# Mutations in a minibinder against a Leptospira XRE family regulator

A phenylalanine set among leucines near the N terminus marked the site addressed on the target, an XRE family transcriptional regulator from Leptospira. All structures were computed, and effects on binding were judged by a model's assessment of the interface, without measurement.

Target sequence, possibly a single domain: MELEEFLEKIGRKIQKIRKDRGLTQENLDEGEFAIPVRTLQDIEAGKANLTASSLLKIAKQLNVKPKDLLDV

Starting 90-residue minibinder: SMNLSLDEIEALVRRIARQADLLLKAIMAAGNDPAKIRRLIRQIKKIIKYVKKAIKAVKATGKSKRDARELEQTLEILEKMLDVLEAKLQ

Backbone model:
């Protein structure tokens, strides 16, 4: 699986989990584990380099394990 | 190790976070290349051992529970990355 495909699949998985829980991108830009909306938009679109820090923050905000986001 | 300053602890945490970021990118770039995956498994195991020692050292100082928790979270991510790599070889 090529890097671009991997990033796209991870981004779609993040988007699906967020939407299934009724959360907007702006909802994740709040609190201790806030992620800037622009950063989350790029991650969900598969355009951003995913960092360990962003992965942790997204997992915390969505109440999932980081492993579950990487399992694509 | 019990004499780490707060500045030294923060620098250690930042360095480990950078290493974790580089590993994540390398994992995504390796695809299914077995030679790259085996090399990454060796690298990540070494870093996991290092992070475990760092957690012990930081906890022994009693100076920053927040930094110790951050290291533990980084350890969790590294262990999940190792699981992904090992699954790719099976």
């Amino acid at each position: 699986m090529e890097l671009e495909e991997f990033l796209e699949k991870i981004g779609r998985k993040i988007q699906k989990i967020r939407k299934d829980r009724g959360l907007t991108q702006e909802n994740l830009d709040e609190g201790e584990f806030a992620i800037p909306v622009r950063t989350l938009q790029d991650i969900e679109a598969g355009k951003a380099n995913l960092t360990a820090s962003s992965l942790l923050k997204i997992a915390k905000q969505l109440n999932v394990k980081p492993k579950d986001l990487l399992d694509v | 190790s019990m004499n780490l300053s707060l500045d030294e602890i923060e620098a250690l945490v930042r360095r480990i976070a950078r290493q974790a970021d580089l590993l994540l990118k390398a994992i995504m770039a390796a695809g299914n290349d077995p030679a790259k995956i085996r090399r990454l498994i060796r690298q990540i195991k070494k870093i996991i051992k290092y992070v475990k020692k760092a957690i012990k050292a930081v906890k022994a100082t009693g100076k920053s529970k927040r930094d110790a928790r951050e290291l533990e979270q980084t350890l969790e991510i590294l262990e999940k990355m190792l699981d992904v790599l090992e699954a790719k070889l099976q």

The binder faced the target with helix 1 (Asp21, Leu24, Lys25 and Met28) and helix 3 (Gln73 and Ile77). Each candidate added one mutation to the incumbent, the best design so far, and was compared with it.

## Candidate 1: Leu24→Tyr

Binder Leu24, which lay against target Leu50 and Thr51, was replaced by tyrosine. The modelled interaction got weaker, and leucine was kept. The variant could not be placed reliably on the target, so the idea that a bulky, hydroxyl-bearing ring fitted poorly remained an inference.

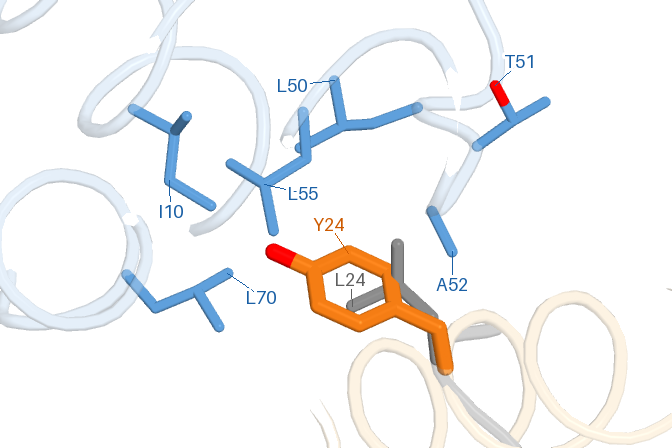
Leu24→Tyr overlaid on the earlier pose, with the old side chain gray, the new one orange and target residues, including Leu50, Thr51 and Leu55, blue. The close-ups each come from a single predicted structure, whose polar contacts are dashed; the text follows the consensus of the predictions, so the two can differ.

## Candidate 2: Lys80→Asp

On binder helix 3, Lys80 only grazed target Lys67 and was changed to aspartate. The predicted effect was strongly positive, and this candidate became the incumbent. Asp80 rested on target Pro66, binder Asp83 gained a salt bridge with target Lys67, and binder Lys25 gained a hydrogen bond to target Asn49. Reversing the charge probably replaced repulsion between lysines with attraction.

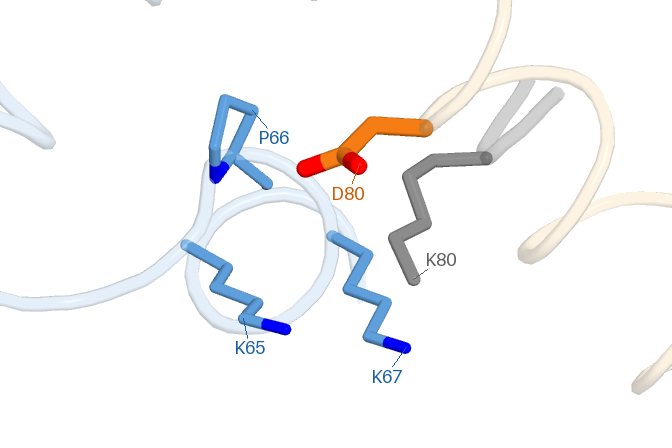
Lys80→Asp beside target Lys65, Pro66 and Lys67.

## Candidate 3: Ala20→Leu

Leucine replaced binder Ala20, a helix 1 residue in marginal contact with target Ala52. By the model, this candidate was less likely to bind, and it was dropped. Leu20 did reach Ala52, but binder Lys25 lost its hydrogen bond and binder Val84 left target Leu70. The extra bulk may have shifted the binder's seating.

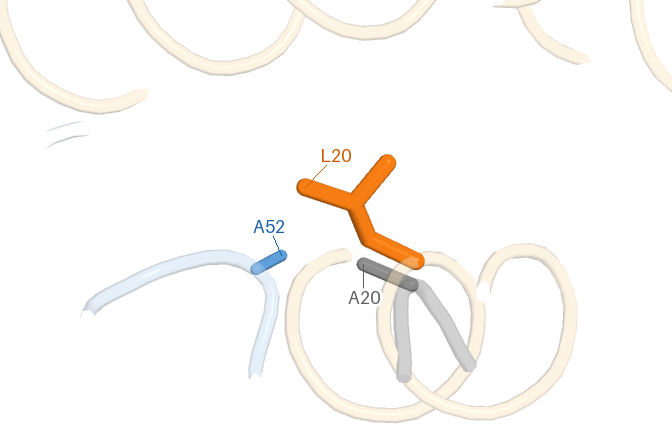
Ala20→Leu opposite target Ala52.

## Candidate 4: Asp21→Ala

Binder Asp21, which contacted target Thr51 and hydrogen-bonded to the backbone of target Ala52, was cut back to alanine. The mutation was predicted to be very harmful and was discarded. No dependable model of the complex emerged. A methyl group cannot accept a hydrogen bond, so the binder had plausibly lost an anchor.

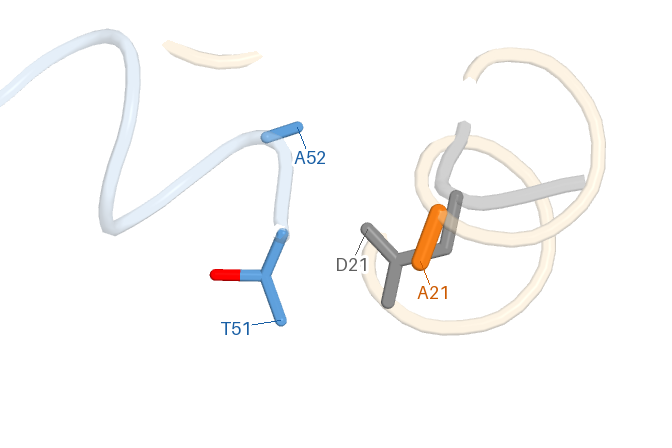
Asp21→Ala with target Thr51 and Ala52.

## Candidate 5: Leu24→Tyr

Tyrosine again replaced binder Leu24, which in the Asp80 incumbent nestled among target Leu50, Thr51, Leu55 and Leu70. The modelled interaction became much weaker, and the incumbent stood. The binding geometry was again uncertain, but this leucine-lined hollow probably lacked room for the ring or a partner for its hydroxyl.

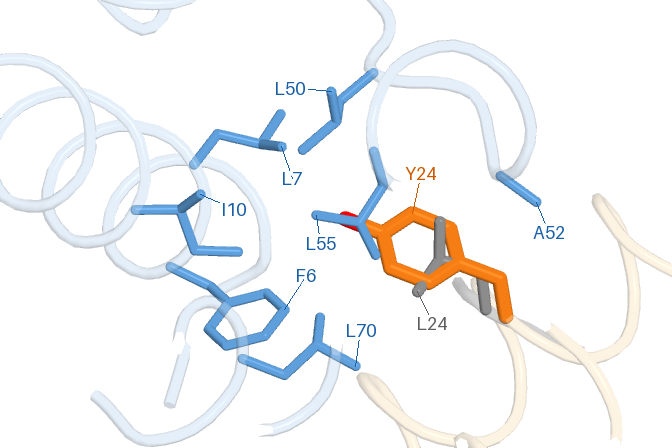
Leu24→Tyr among target residues including Leu50, Leu55 and Leu70.

## Candidate 6: Met81→Ala

Binder Met81, on helix 3, brushed target Leu70 and was shortened to alanine. The predicted effect was negative, so methionine stayed. The marginal contact persisted, but binder Leu24 moved from target Leu50 and Thr51 to Ala52, binder Met28 picked up target Leu50, and binder Lys25 touched target Asn49 without its hydrogen bond. Met81 may have braced the neighbouring side chains.

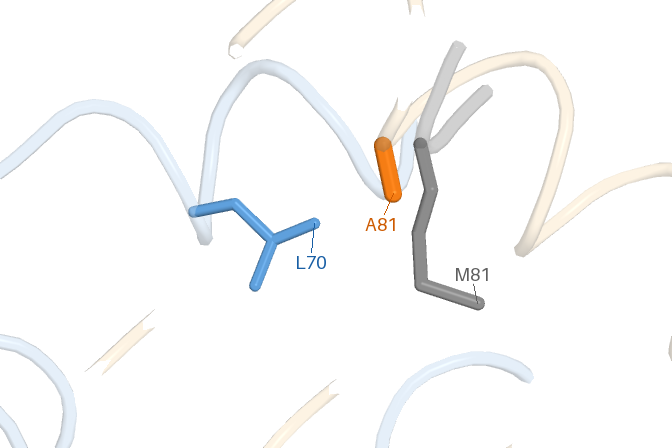
Met81→Ala near target Leu70.

## Candidate 7: Ile77→Val

Binder Ile77, seated against target Ala52, Leu56 and Pro66, was trimmed to valine. The modelled interaction got stronger, and Val77 was carried forward with Asp80. Valine kept the Ala52 and Leu56 contacts but no longer reached Pro66. The contacts did not explain the gain, although a smaller branched side chain might have let helix 3 settle more easily.

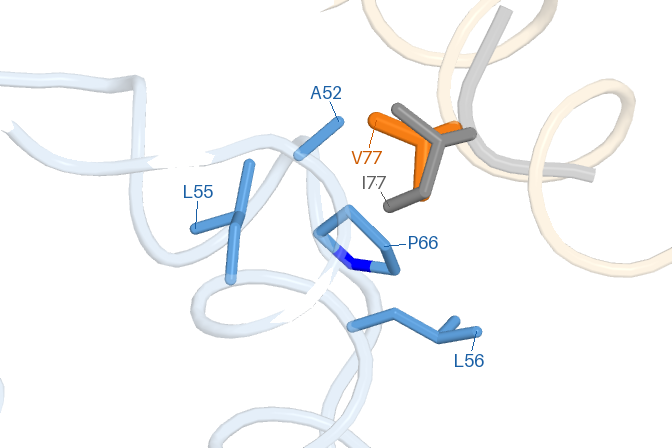
Ile77→Val with target Ala52, Leu55, Leu56 and Pro66.

## Candidate 8: Gln73→Asn

Asparagine replaced binder Gln73, which leaned on target Leu56. The mutation was predicted to be harmless but offered no clear gain, and it was not adopted. Asn73 still met Leu56, and binder Lys25 gained a contact with target Asn49. The shorter amide apparently served equally well.

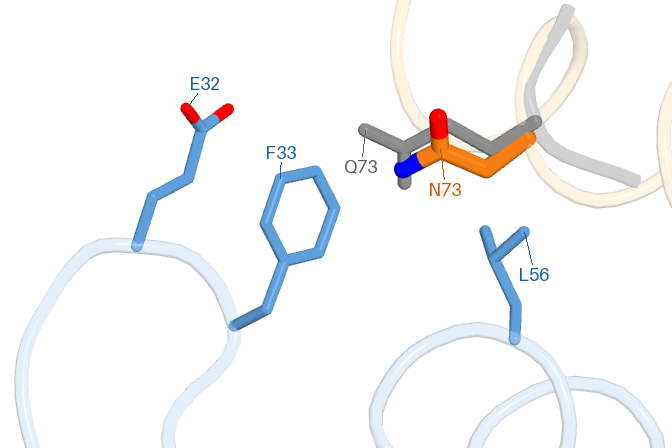
Gln73→Asn near target Glu32, Phe33 and Leu56.

## Candidate 9: Asp80→Trp

In the incumbent, binder Asp80 touched target Pro66 and Lys67 and hydrogen-bonded to the Lys67 backbone. Changing it to tryptophan made the design far less likely to bind, by the model, and aspartate was retained. The indole lay against target Leu56 and Pro66, and binder Lys25 met target Asn49, but the backbone hydrogen bond and the salt bridge from binder Asp83 disappeared. Nonpolar contact seemed a poor substitute for these polar links.

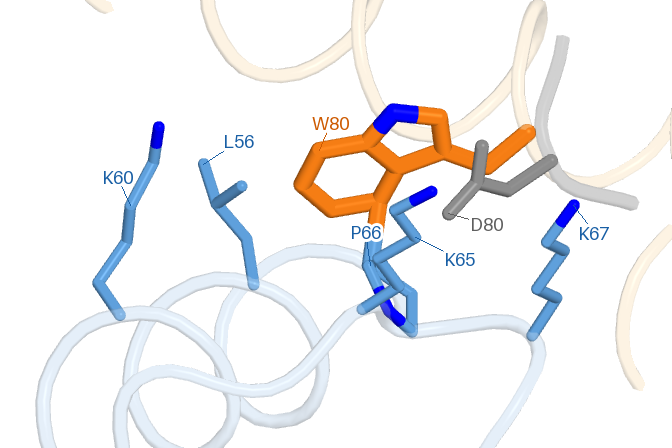
Asp80→Trp with target Leu56, Lys60, Lys65, Pro66 and Lys67.

## Candidate 10: Gln73→Glu

Binder Gln73, still resting on target Leu56, was converted to glutamate. The predicted effect was about neutral, leaving the incumbent in place. Glu73 kept that contact but brought a like charge near target Glu32, which lost its salt bridge with binder Arg69. These charges may have mattered little because solvent screened them.

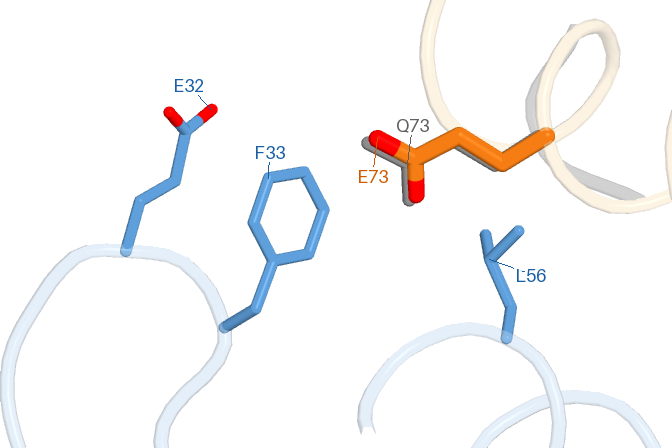
Gln73→Glu beside target Glu32, Phe33 and Leu56.

## Candidate 11: Asp21→Leu

Leucine took the place of binder Asp21, the partner of target Thr51 and the Ala52 backbone. A much weaker modelled interaction followed, and the candidate was set aside. Its position on the target was unresolved. Leucine resembles aspartate in shape but has no side-chain acceptor, suggesting that filling the space was insufficient.

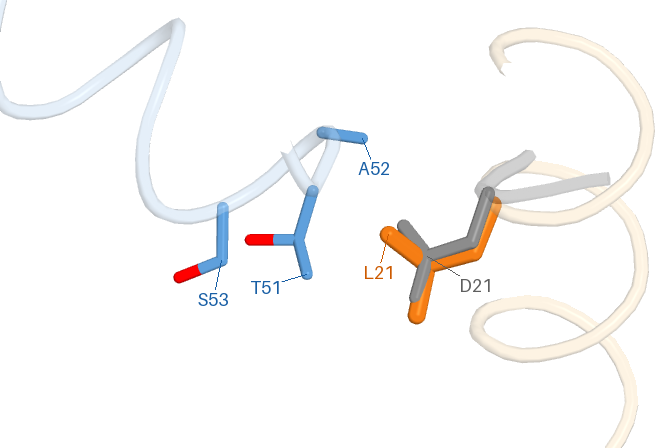
Asp21→Leu overlaid on the earlier pose, with target Thr51, Ala52 and Ser53.

## Candidate 12: Ile27→Leu

Binder Ile27, on helix 1, had no consistent contact with the target and was exchanged for leucine. This was predicted to be helpful, and Leu27 joined Val77 and Asp80 in the incumbent. The new side chain met target Phe6. Moving the branch point outward probably brought a methyl group within reach of the ring, and leucine's greater helix propensity may also have contributed.

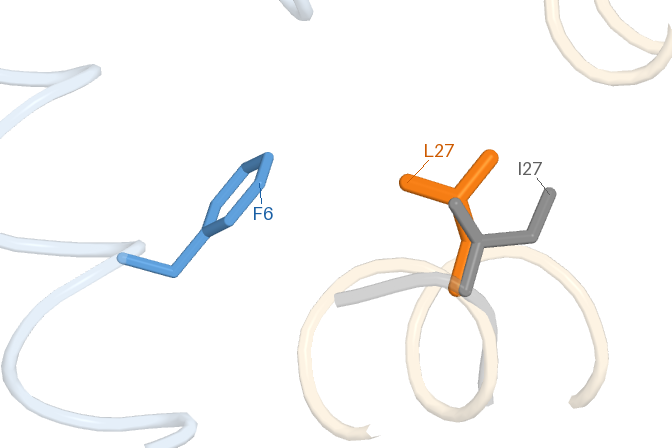
Ile27→Leu next to target Phe6.

## Candidate 13: Asp80→Tyr

Binder Asp80, lying against target Pro66 and Lys67 and hydrogen-bonded to the latter's backbone, was mutated to tyrosine. The predicted effect was strongly negative, and the mutation was rejected. Tyr80 touched only Pro66, binder Asp83 lost its salt bridge, and binder Leu27 parted from target Phe6. Like tryptophan, tyrosine appeared unable to stand in for a compact carboxylate.

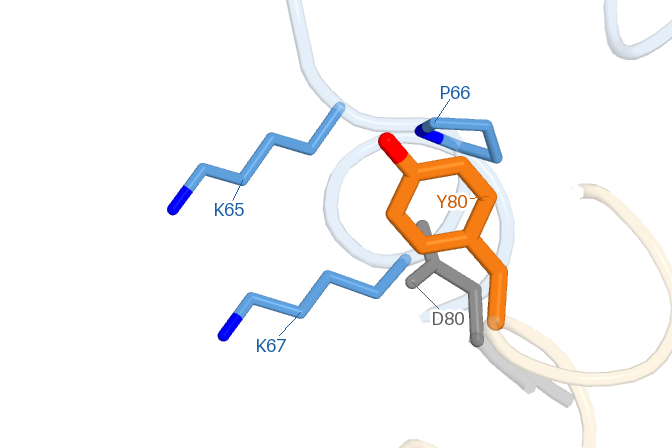
Asp80→Tyr beside target Lys65, Pro66 and Lys67.

## Candidate 14: Asp21→Gly

Mutation to glycine removed the binder Asp21 side chain, which had engaged target Thr51 and the Ala52 backbone. The model rated this candidate less likely to bind, and aspartate stayed. Gly21 made no lasting contact, and binder Lys25 came away from target Leu3. Loss of the hydrogen bond was again the likely cause, though the contacts did not show why glycine cost less than alanine or leucine.

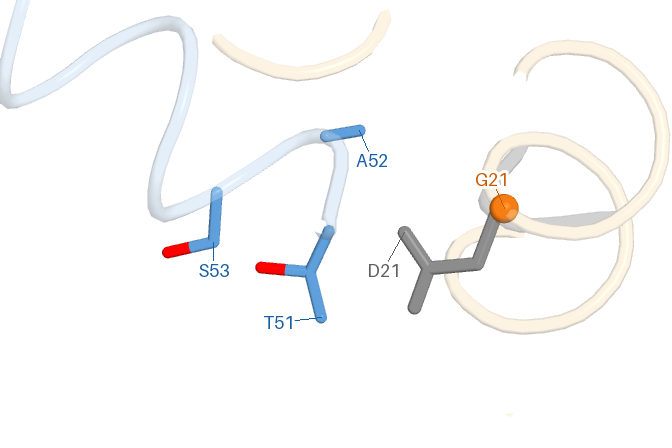
Asp21→Gly with target Thr51, Ala52 and Ser53.

## Candidate 15: Gln73→Asn

Binder Gln73, in contact with target Leu56, was again shortened to asparagine, now with Leu27 present. The modelled interaction was essentially unchanged, and glutamine remained. Asn73 preserved the contact, consistent with a position tolerant of a shorter side chain.

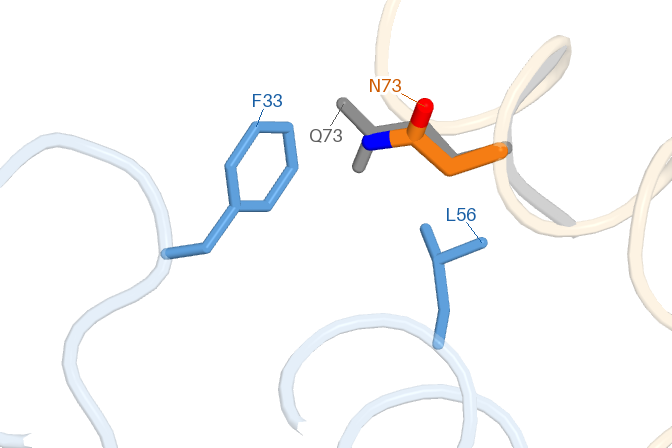
Gln73→Asn near target Phe33 and Leu56.

## Candidate 16: Ala29→Ser

Serine replaced binder Ala29, a helix 1 residue that skimmed target Met1 and Leu3. By the model, the candidate was about as likely to bind as the incumbent, which was kept. Ser29 made the same faint contacts, so its hydroxyl probably stayed exposed at the rim.

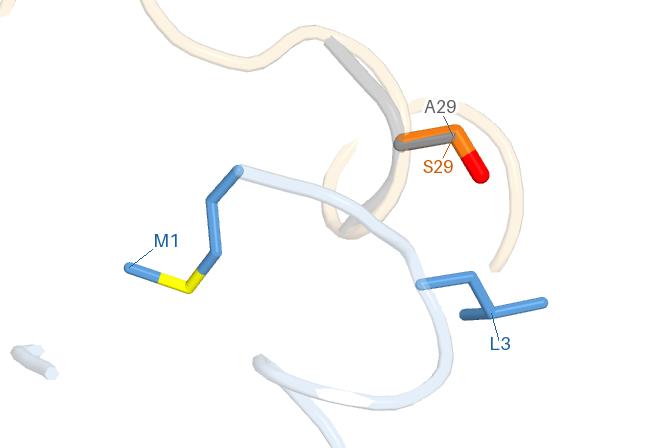
Ala29→Ser with target Met1 and Leu3.

## Candidate 17: Arg69→Ala

Binder Arg69, on helix 3, made only glancing contact with target Glu32 in this incumbent and was reduced to alanine. The predicted effect was negligible, and the mutation was not carried forward. Ala69 had no regular target partner. As with Gln73→Glu, charge pairing at target Glu32 appeared dispensable.

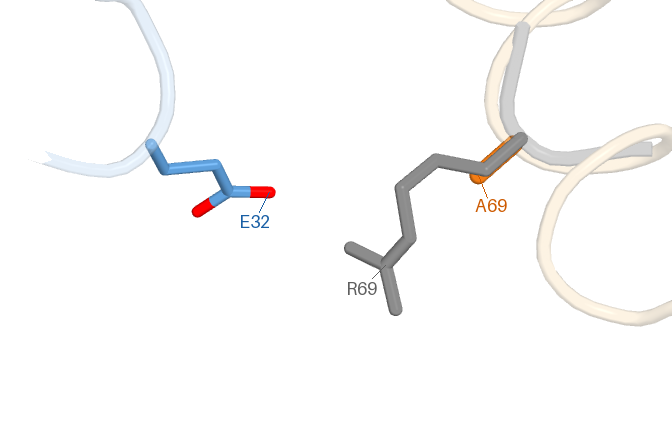
Arg69→Ala opposite target Glu32.

## Candidate 18: Met28→Leu

Binder Met28, which fitted against target Leu3, Phe6 and Leu7, was changed to leucine. The mutation was predicted to be harmful, and methionine was retained. Leu28 kept target Leu3 and Phe6 but traded Leu7 for Ile10, while binder Leu27 lost its Phe6 contact. Flexible, unbranched methionine may have followed this surface more closely.

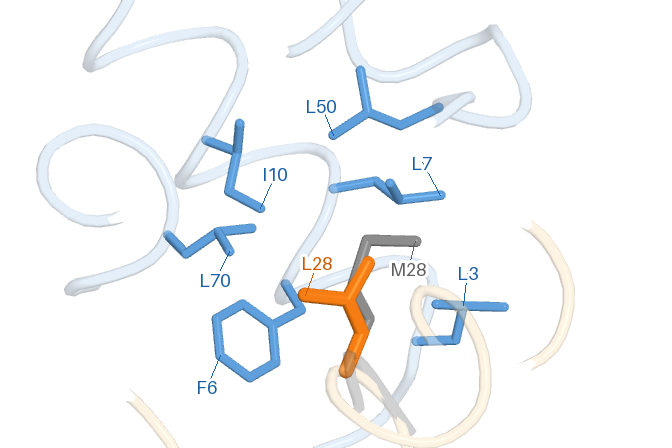
Met28→Leu among target residues including Leu3, Phe6, Leu7 and Ile10.

## Candidate 19: Asp80→Trp

With Leu27 now present, tryptophan again replaced binder Asp80, which adjoined target Pro66 and hydrogen-bonded to the backbone of target Lys67. The modelled interaction got far weaker, and the incumbent held. Trp80 contacted target Leu56 and Pro66 without that hydrogen bond. Binder Lys25, Leu27 and Asp83 lost their links to target Leu3, Phe6 and Lys67, respectively, suggesting that the ring disturbed the seating of both helices.

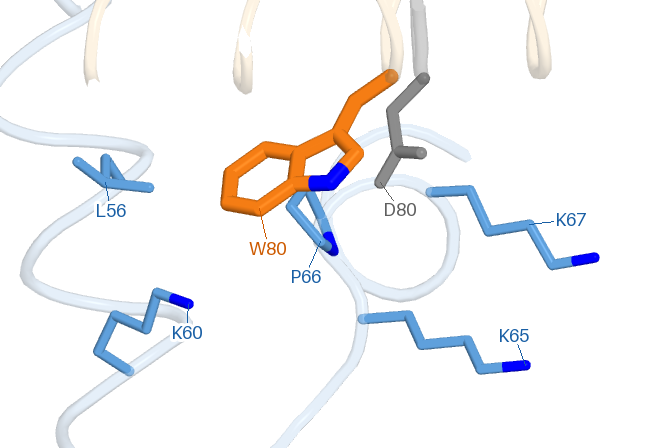
Asp80→Trp near target residues including Leu56, Pro66 and Lys67.

## The resulting design

The best design overall was candidate 12, combining Ile27→Leu, Ile77→Val and Lys80→Asp. By the model, it was far more likely to bind than the starting design, and its interface was predicted with confidence.

Final sequence: SMNLSLDEIEALVRRIARQADLLLKALMAAGNDPAKIRRLIRQIKKIIKYVKKAIKAVKATGKSKRDARELEQTLEVLEDMLDVLEAKLQ

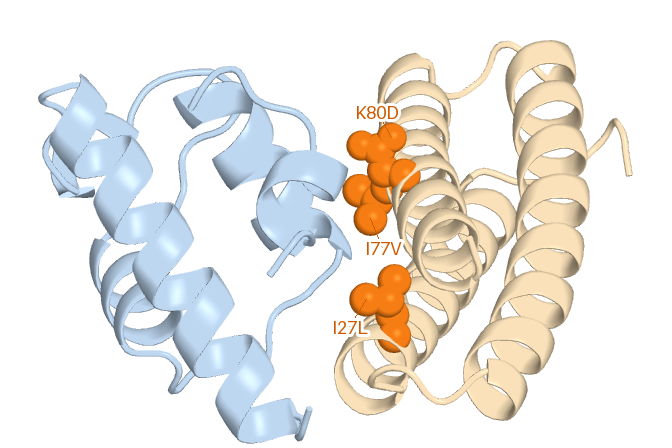
The whole final complex, with the target pale blue, the binder pale orange and side chains that differ from the start as orange spheres.

## What the predictions favored

The predictions favored a hydrophobic centre flanked by two binder aspartates that hydrogen-bonded to the target backbone, Asp21 at Ala52 and Asp80 at Lys67. In the final model, binder Asp83 and Glu76 added salt bridges to target Lys67 and Lys60, and binder Val84 contacted target Lys67 and Leu70, although these three positions were never varied.

In the centre, fit appeared to matter more than size. The preferred binder residues were Leu24 in the hollow formed by target Leu50, Leu55 and Leu70, Leu27 against target Phe6, flexible Met28 across target Leu3, Phe6 and Leu7, and compact Val77 on target Ala52 and Leu56. Binder positions 29, 69 and 73 tolerated the mutations tried, without predicted gain.

The model disfavored aromatic rings at binder positions 24 and 80, lysine at 80, loss of the carboxylate at 21, and leucine at 28. It also disfavored enlarging binder Ala20 to leucine or shrinking Met81 to alanine, even though both made little direct contact with the target.